Biochemist: The target is a cytoplasmic chaperone of the TorD family from Ferrimonas: MLNQDQLSQYQAQCNVLYHAIYFEPSDVMPDRLRAVDVVHSWPQTGAADARAAGLALLGEALAEDNDTLLPRLKRDFTELFIGPVELKVIPWGSPYLHEKRLLCGPSTQALVQFYQHYGILVTTQLNEPVDHIGLMLSVLSSLLEQEVDKQDGAALEVLRVLLAEHLLPWSPRFCDKLANAAQTPYYRGLALLITSVLEGLKQDLGVQPLSLQLFQ

The starting nanobody, numbered sequentially rather than by an antibody scheme, is: QVQLQESGGGLVQAGGSLRLSCAASGNIFGFYFMGWYRQAPGKERELVAGIIVFRYTYYADSVKGRFTISRDNAKNTVYLQMNSLKPEDTAVYYCAVLRSPRGLKVGDIDYWGQGTQVTVSS

How does it sit?

Structural biologist: Mostly against target loops. CDR1 meets the target's L87, L103 and C104, CDR2 reaches from I82 and P84 to E128, and CDR3 lies against I90, P95, R101 and L102. All structures and binding changes here are computed, with no measurement to confirm them.

Biochemist: The binder's S100, in CDR3, rests against target R101 and L102. What does S100Y do?

Structural biologist: It ranks worse, with no reliable binding pose. A ring may be too bulky here. The starting design remains the parent sequence.

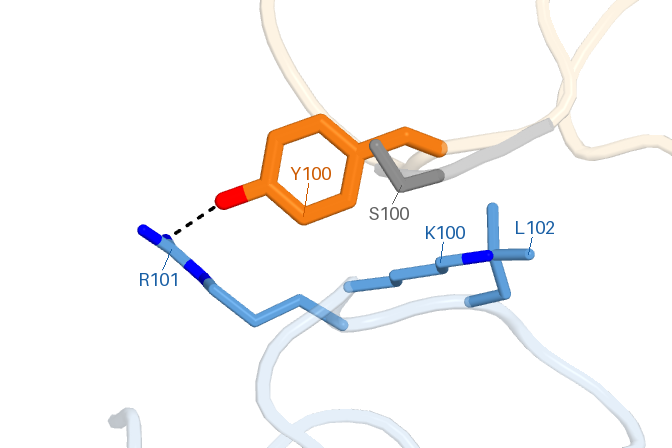
S100Y beside target K100, R101 and L102, with the old side chain gray, the new one orange and target residues blue. These views use one predicted model apiece and draw its polar contacts as dashes; only those that persist from model to model count as bonds in the text.

Biochemist: What about P101V+K105R in CDR3? The proline touches target L87, I90 and P95, while the lysine has no stable contact.

Structural biologist: This variant ranks better and becomes the parent sequence. Valine packs against target I90, W92, P95 and L103 and forms backbone hydrogen bonds with target R101. Unlike proline, it has a backbone NH to donate, which plausibly helps. The new arginine only grazes target E86, but neither substitution is tested alone.

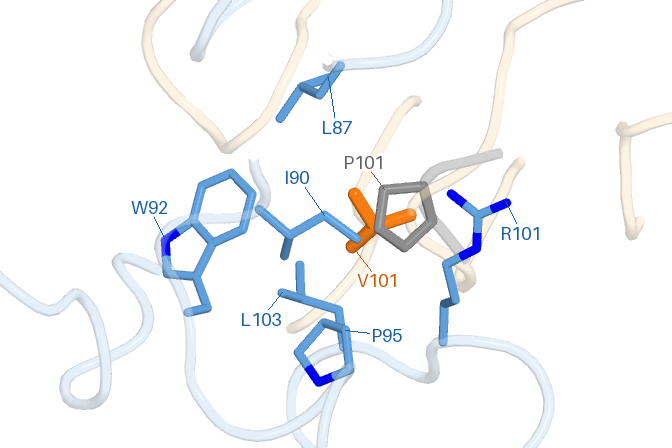
P101V among target L87, I90, W92, P95, R101 and L103.

Biochemist: And Y32A+Y58L+L104M? Y32 in CDR1 lies against target L87, W92 and L103, Y58 in CDR2 against P84, and the binder's L104 brushes P84.

Structural biologist: It ranks far worse and yields no dependable pose. Removing the ring at 32 may leave a hydrophobic patch uncovered, though the other substitutions could contribute.

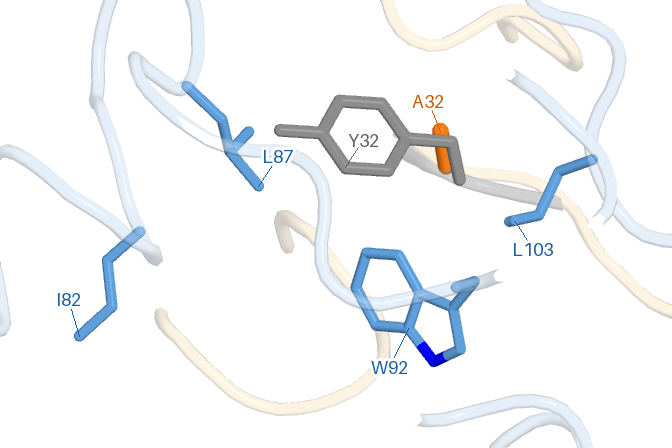
Y32A with target I82, L87, W92 and L103.

Biochemist: Take F29H+F31V+Y32V+R99W. In CDR1, F29 contacts target L126 and N127, F31 skims L103, and Y32 covers its patch. In CDR3, R99 touches target L102 and pairs backbones with L103.

Structural biologist: By the score it is far inferior, and its placement is uncertain. Position 32 again loses its ring, but any of these changes could be responsible.

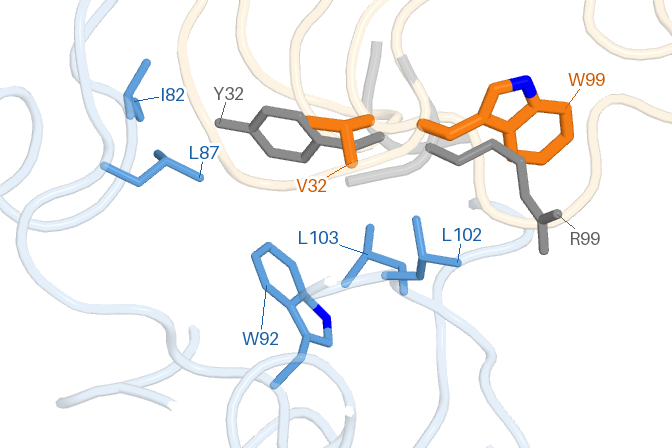
Y32V and R99W near target I82, L87, W92, L102 and L103.

Biochemist: How about G30T+R55F+R99Y+S100F? G30 lightly touches target L103 and C104. R55, in CDR2, meets target Y22 and forms a salt bridge with E128. R99 sits as before, and S100 hydrogen-bonds to the backbone of target K100.

Structural biologist: This ranks far worse, with no trustworthy pose. The ring at 100 recalls S100Y and may crowd the neighboring backbone pairing, though it is not isolated here.

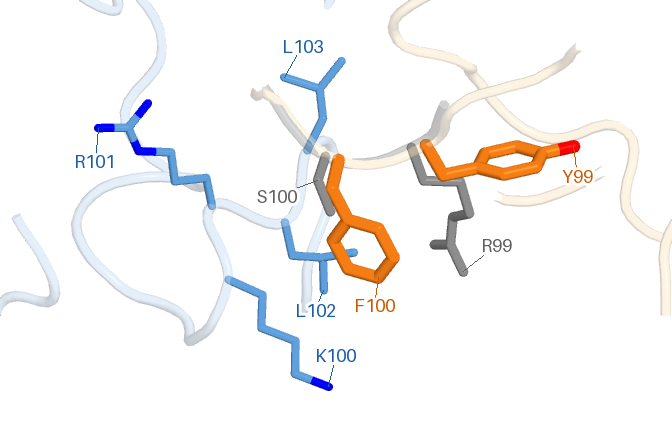
S100F and R99Y alongside target K100, R101, L102 and L103.

Biochemist: What of G30S+Y58M, with the glycine just reaching target L103 and C104 and the tyrosine on P84?

Structural biologist: The rank is essentially unchanged, so the parent sequence stays. Serine settles against target C104 and methionine keeps the P84 contact, while the binder's F54 loses target N127. Position 58 apparently does not require a ring.

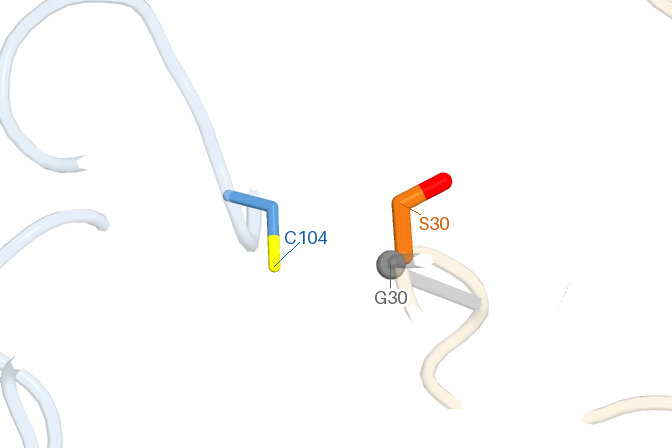
G30S next to target C104.

Biochemist: The binder's F31 only skims target L103. How does F31I fare?

Structural biologist: It ranks higher and is carried forward. Isoleucine touches that leucine just as lightly, and the binder's F29 loses target N127, so the contacts do not explain the gain.

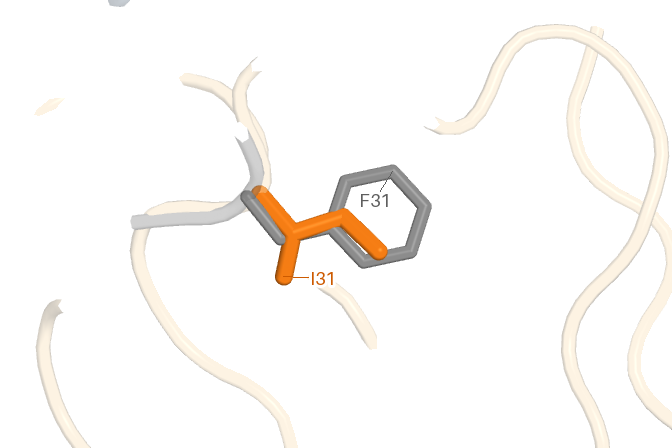
F31I, with no target residue close enough to be drawn.

Biochemist: Consider Y32F+Y58D. Y32 now rests on target W92 and L103, and Y58 on P84.

Structural biologist: The pair ranks lower and is dropped. Phenylalanine keeps those contacts and adds target L87, and aspartate still meets P84. A negative charge near target E86 might be unfavorable, or the hydroxyl at 32 might matter.

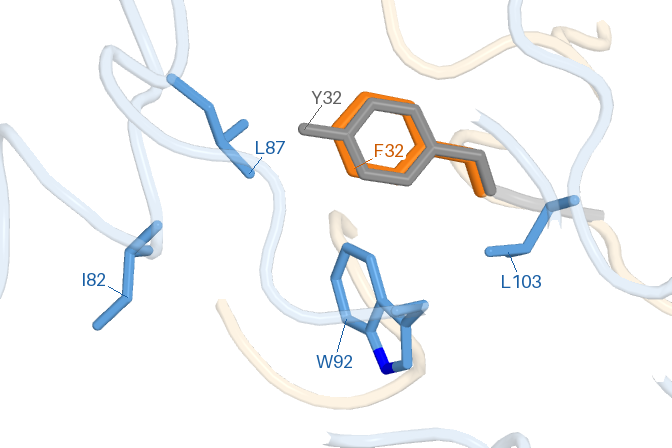
Y32F with target I82, L87, W92 and L103.

Biochemist: And S100R+V101I? The serine bonds to the backbone of target K100. The valine nestles among target L87, I90, W92, P95 and L103, pairing backbones with R101.

Structural biologist: That variant is inferior by the score. Both hydrogen bonds survive, arginine lies along target K100, and CDR2 adds some packing, but isoleucine loses target L87 and P95. The pocket may fit valine more closely, or arginine may be poorly placed beside the target's positive charges.

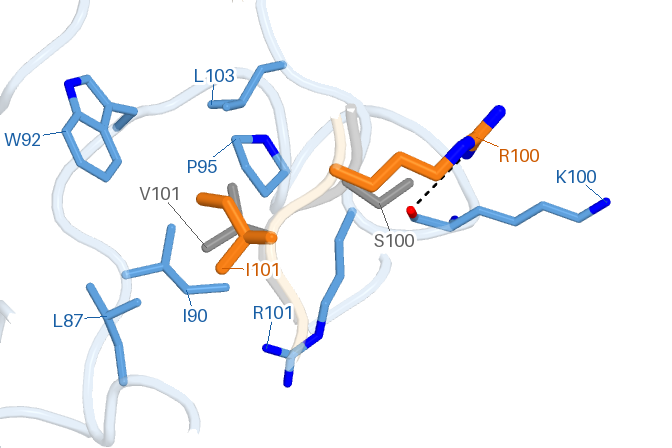
V101I and S100R with target L87, I90, W92, P95, K100, R101 and L103.

Biochemist: What happens with G30T+F54E+R55S? G30 grazes target L103 and C104, F54 contacts N127, and R55 touches L126 and bridges to E128.

Structural biologist: It ranks far lower, and no convincing pose emerges. Trading a positive charge for a negative one near target E128 could cause repulsion. G30T is also suspect, having appeared in an earlier variant that lost its pose.

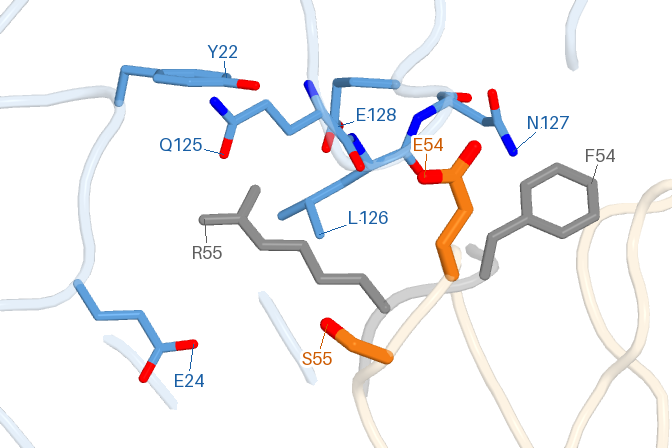
F54E and R55S laid onto the earlier design's pose, near target Y22, E24 and Q125 through E128.

Biochemist: In CDR3, V101 fills its pocket and G103 brushes target P84 and E86. What about V101A+G103L?

Structural biologist: The result ranks far worse, without a reliable pose. Alanine probably underfills the pocket, and leucine may not fit where glycine does, but their effects cannot be separated.

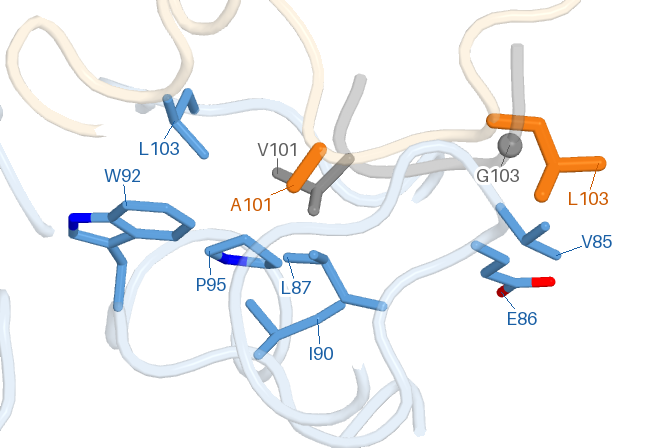
V101A and G103L with target V85, E86, L87, I90, W92, P95 and L103.

Biochemist: Take I52L+Y58R+R102G. In CDR2, I52 skims target I82 and P84, and Y58 lies on P84. In CDR3, R102 just reaches target E86 and R101.

Structural biologist: This is superior by the score and becomes the parent sequence. R58 hydrogen-bonds to the backbone of target P84, while L52 and G102 make only light contact. The binder's F29 picks up target C104 and Q109, and its L104 leaves P84. Arginine's reach toward a backbone carbonyl may help, though the credit belongs to the group.

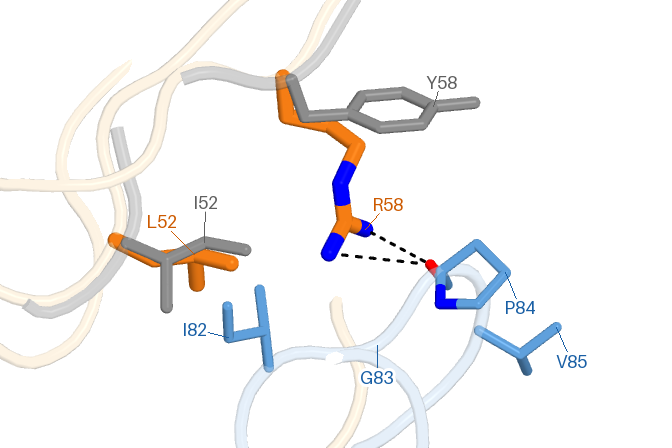
Y58R and I52L beside target I82, G83, P84 and V85.

Biochemist: How does F54S+R55H+L98Q+G107S do? F54 meets target N127, R55 holds L126 and E128, and the CDR3 residues L98 and G107 have no lasting contact.

Structural biologist: It ranks better and is kept. H55 stays on target L126 without the salt bridge, and the other new residues make no consistent contact. The binder's V53 gains target L103 and P129, and R58 adds a bond to the I82 backbone, although R99 loses L102. Smaller side chains may let CDR2 settle closer, and the salt bridge appears dispensable.

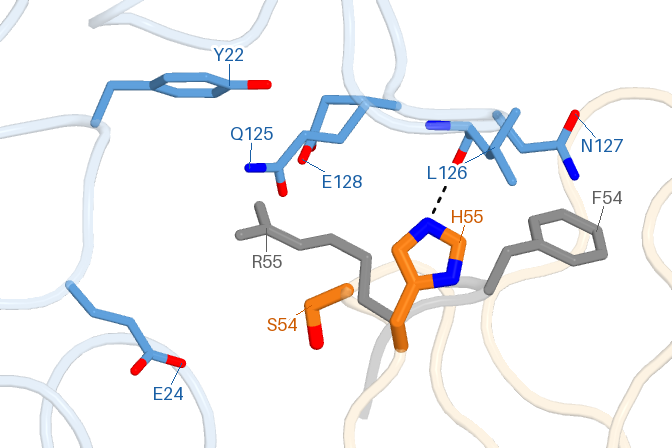
R55H and F54S near target Y22, E24 and Q125 through E128.

Biochemist: And F29S+I109V? F29 lies against target C104 and Q109, while the binder's I109, in CDR3, has no regular partner.

Structural biologist: The variant ranks higher and takes over as the parent sequence. Neither new residue holds a target contact. The backbone of binder G103 gains a hydrogen bond to target E86, while S100 loses its bond to target K100. CDR3 may shift subtly, but the cause is unclear.

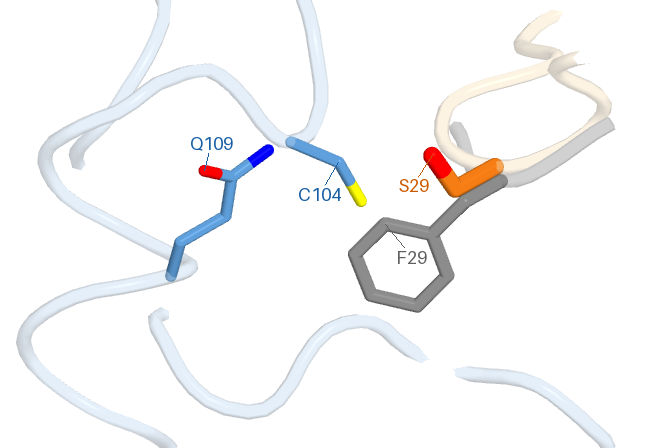
F29S with target C104 and Q109.

Biochemist: The binder's L52 only grazes target I82. What does L52V do?

Structural biologist: It ranks lower, so leucine stays. Valine loses that contact, V53 loses target L103, and the bond from binder G103 to target E86 disappears, although S54 gains target L126. The longer side chain may help position the surrounding loops.

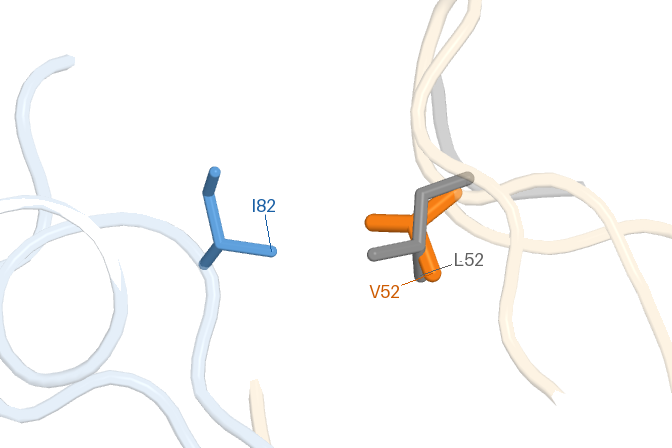
L52V beside target I82.

Biochemist: Which design is best overall?

Structural biologist: The one carrying P101V+K105R, F31I, I52L+Y58R+R102G, F54S+R55H+L98Q+G107S and F29S+I109V. It ranks far better than the start, with a confidently predicted interface: QVQLQESGGGLVQAGGSLRLSCAASGNISGIYFMGWYRQAPGKERELVAGILVSHYTRYADSVKGRFTISRDNAKNTVYLQMNSLKPEDTAVYYCAVQRSVGGLRVSDVDYWGQGTQVTVSS

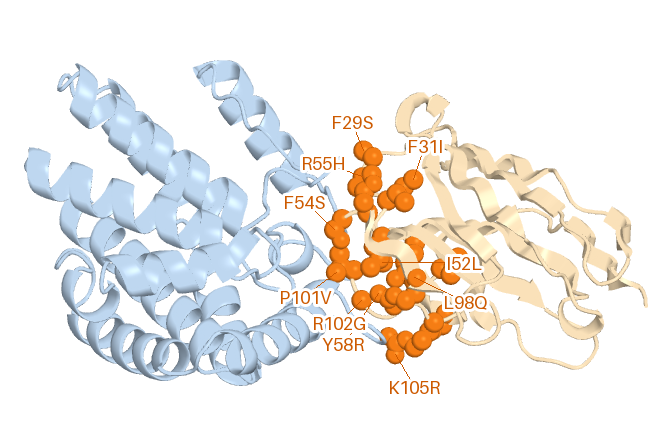
The final complex, with the target pale blue, the binder pale orange and side chains that differ from the start as orange spheres.

Biochemist: So what does this target want from a binder?

Structural biologist: The predictions favor valine at binder position 101, in the hydrophobic pocket of target L87, I90, W92, P95 and L103. Backbone hydrogen bonds surround it, from binder positions 99, 101 and 103 to target L103, R101 and E86 respectively. Binder Y32 and V53 cover target W92, and leucine outranks valine at 52. Polar groups suit the edges: R58 bonds to the backbone of target I82 and P84, Y56 to target E24, and binder D108 forms a salt bridge with target R101, although binder R105 sits near that same positive charge.

The predictions disfavor bulk at binder position 100, most clearly tyrosine. More tentatively, since these changes come only in combinations, they argue against losing Y32, resizing V101, enlarging G103, or placing threonine at 30, rings at 99, or acids at 54 and 58.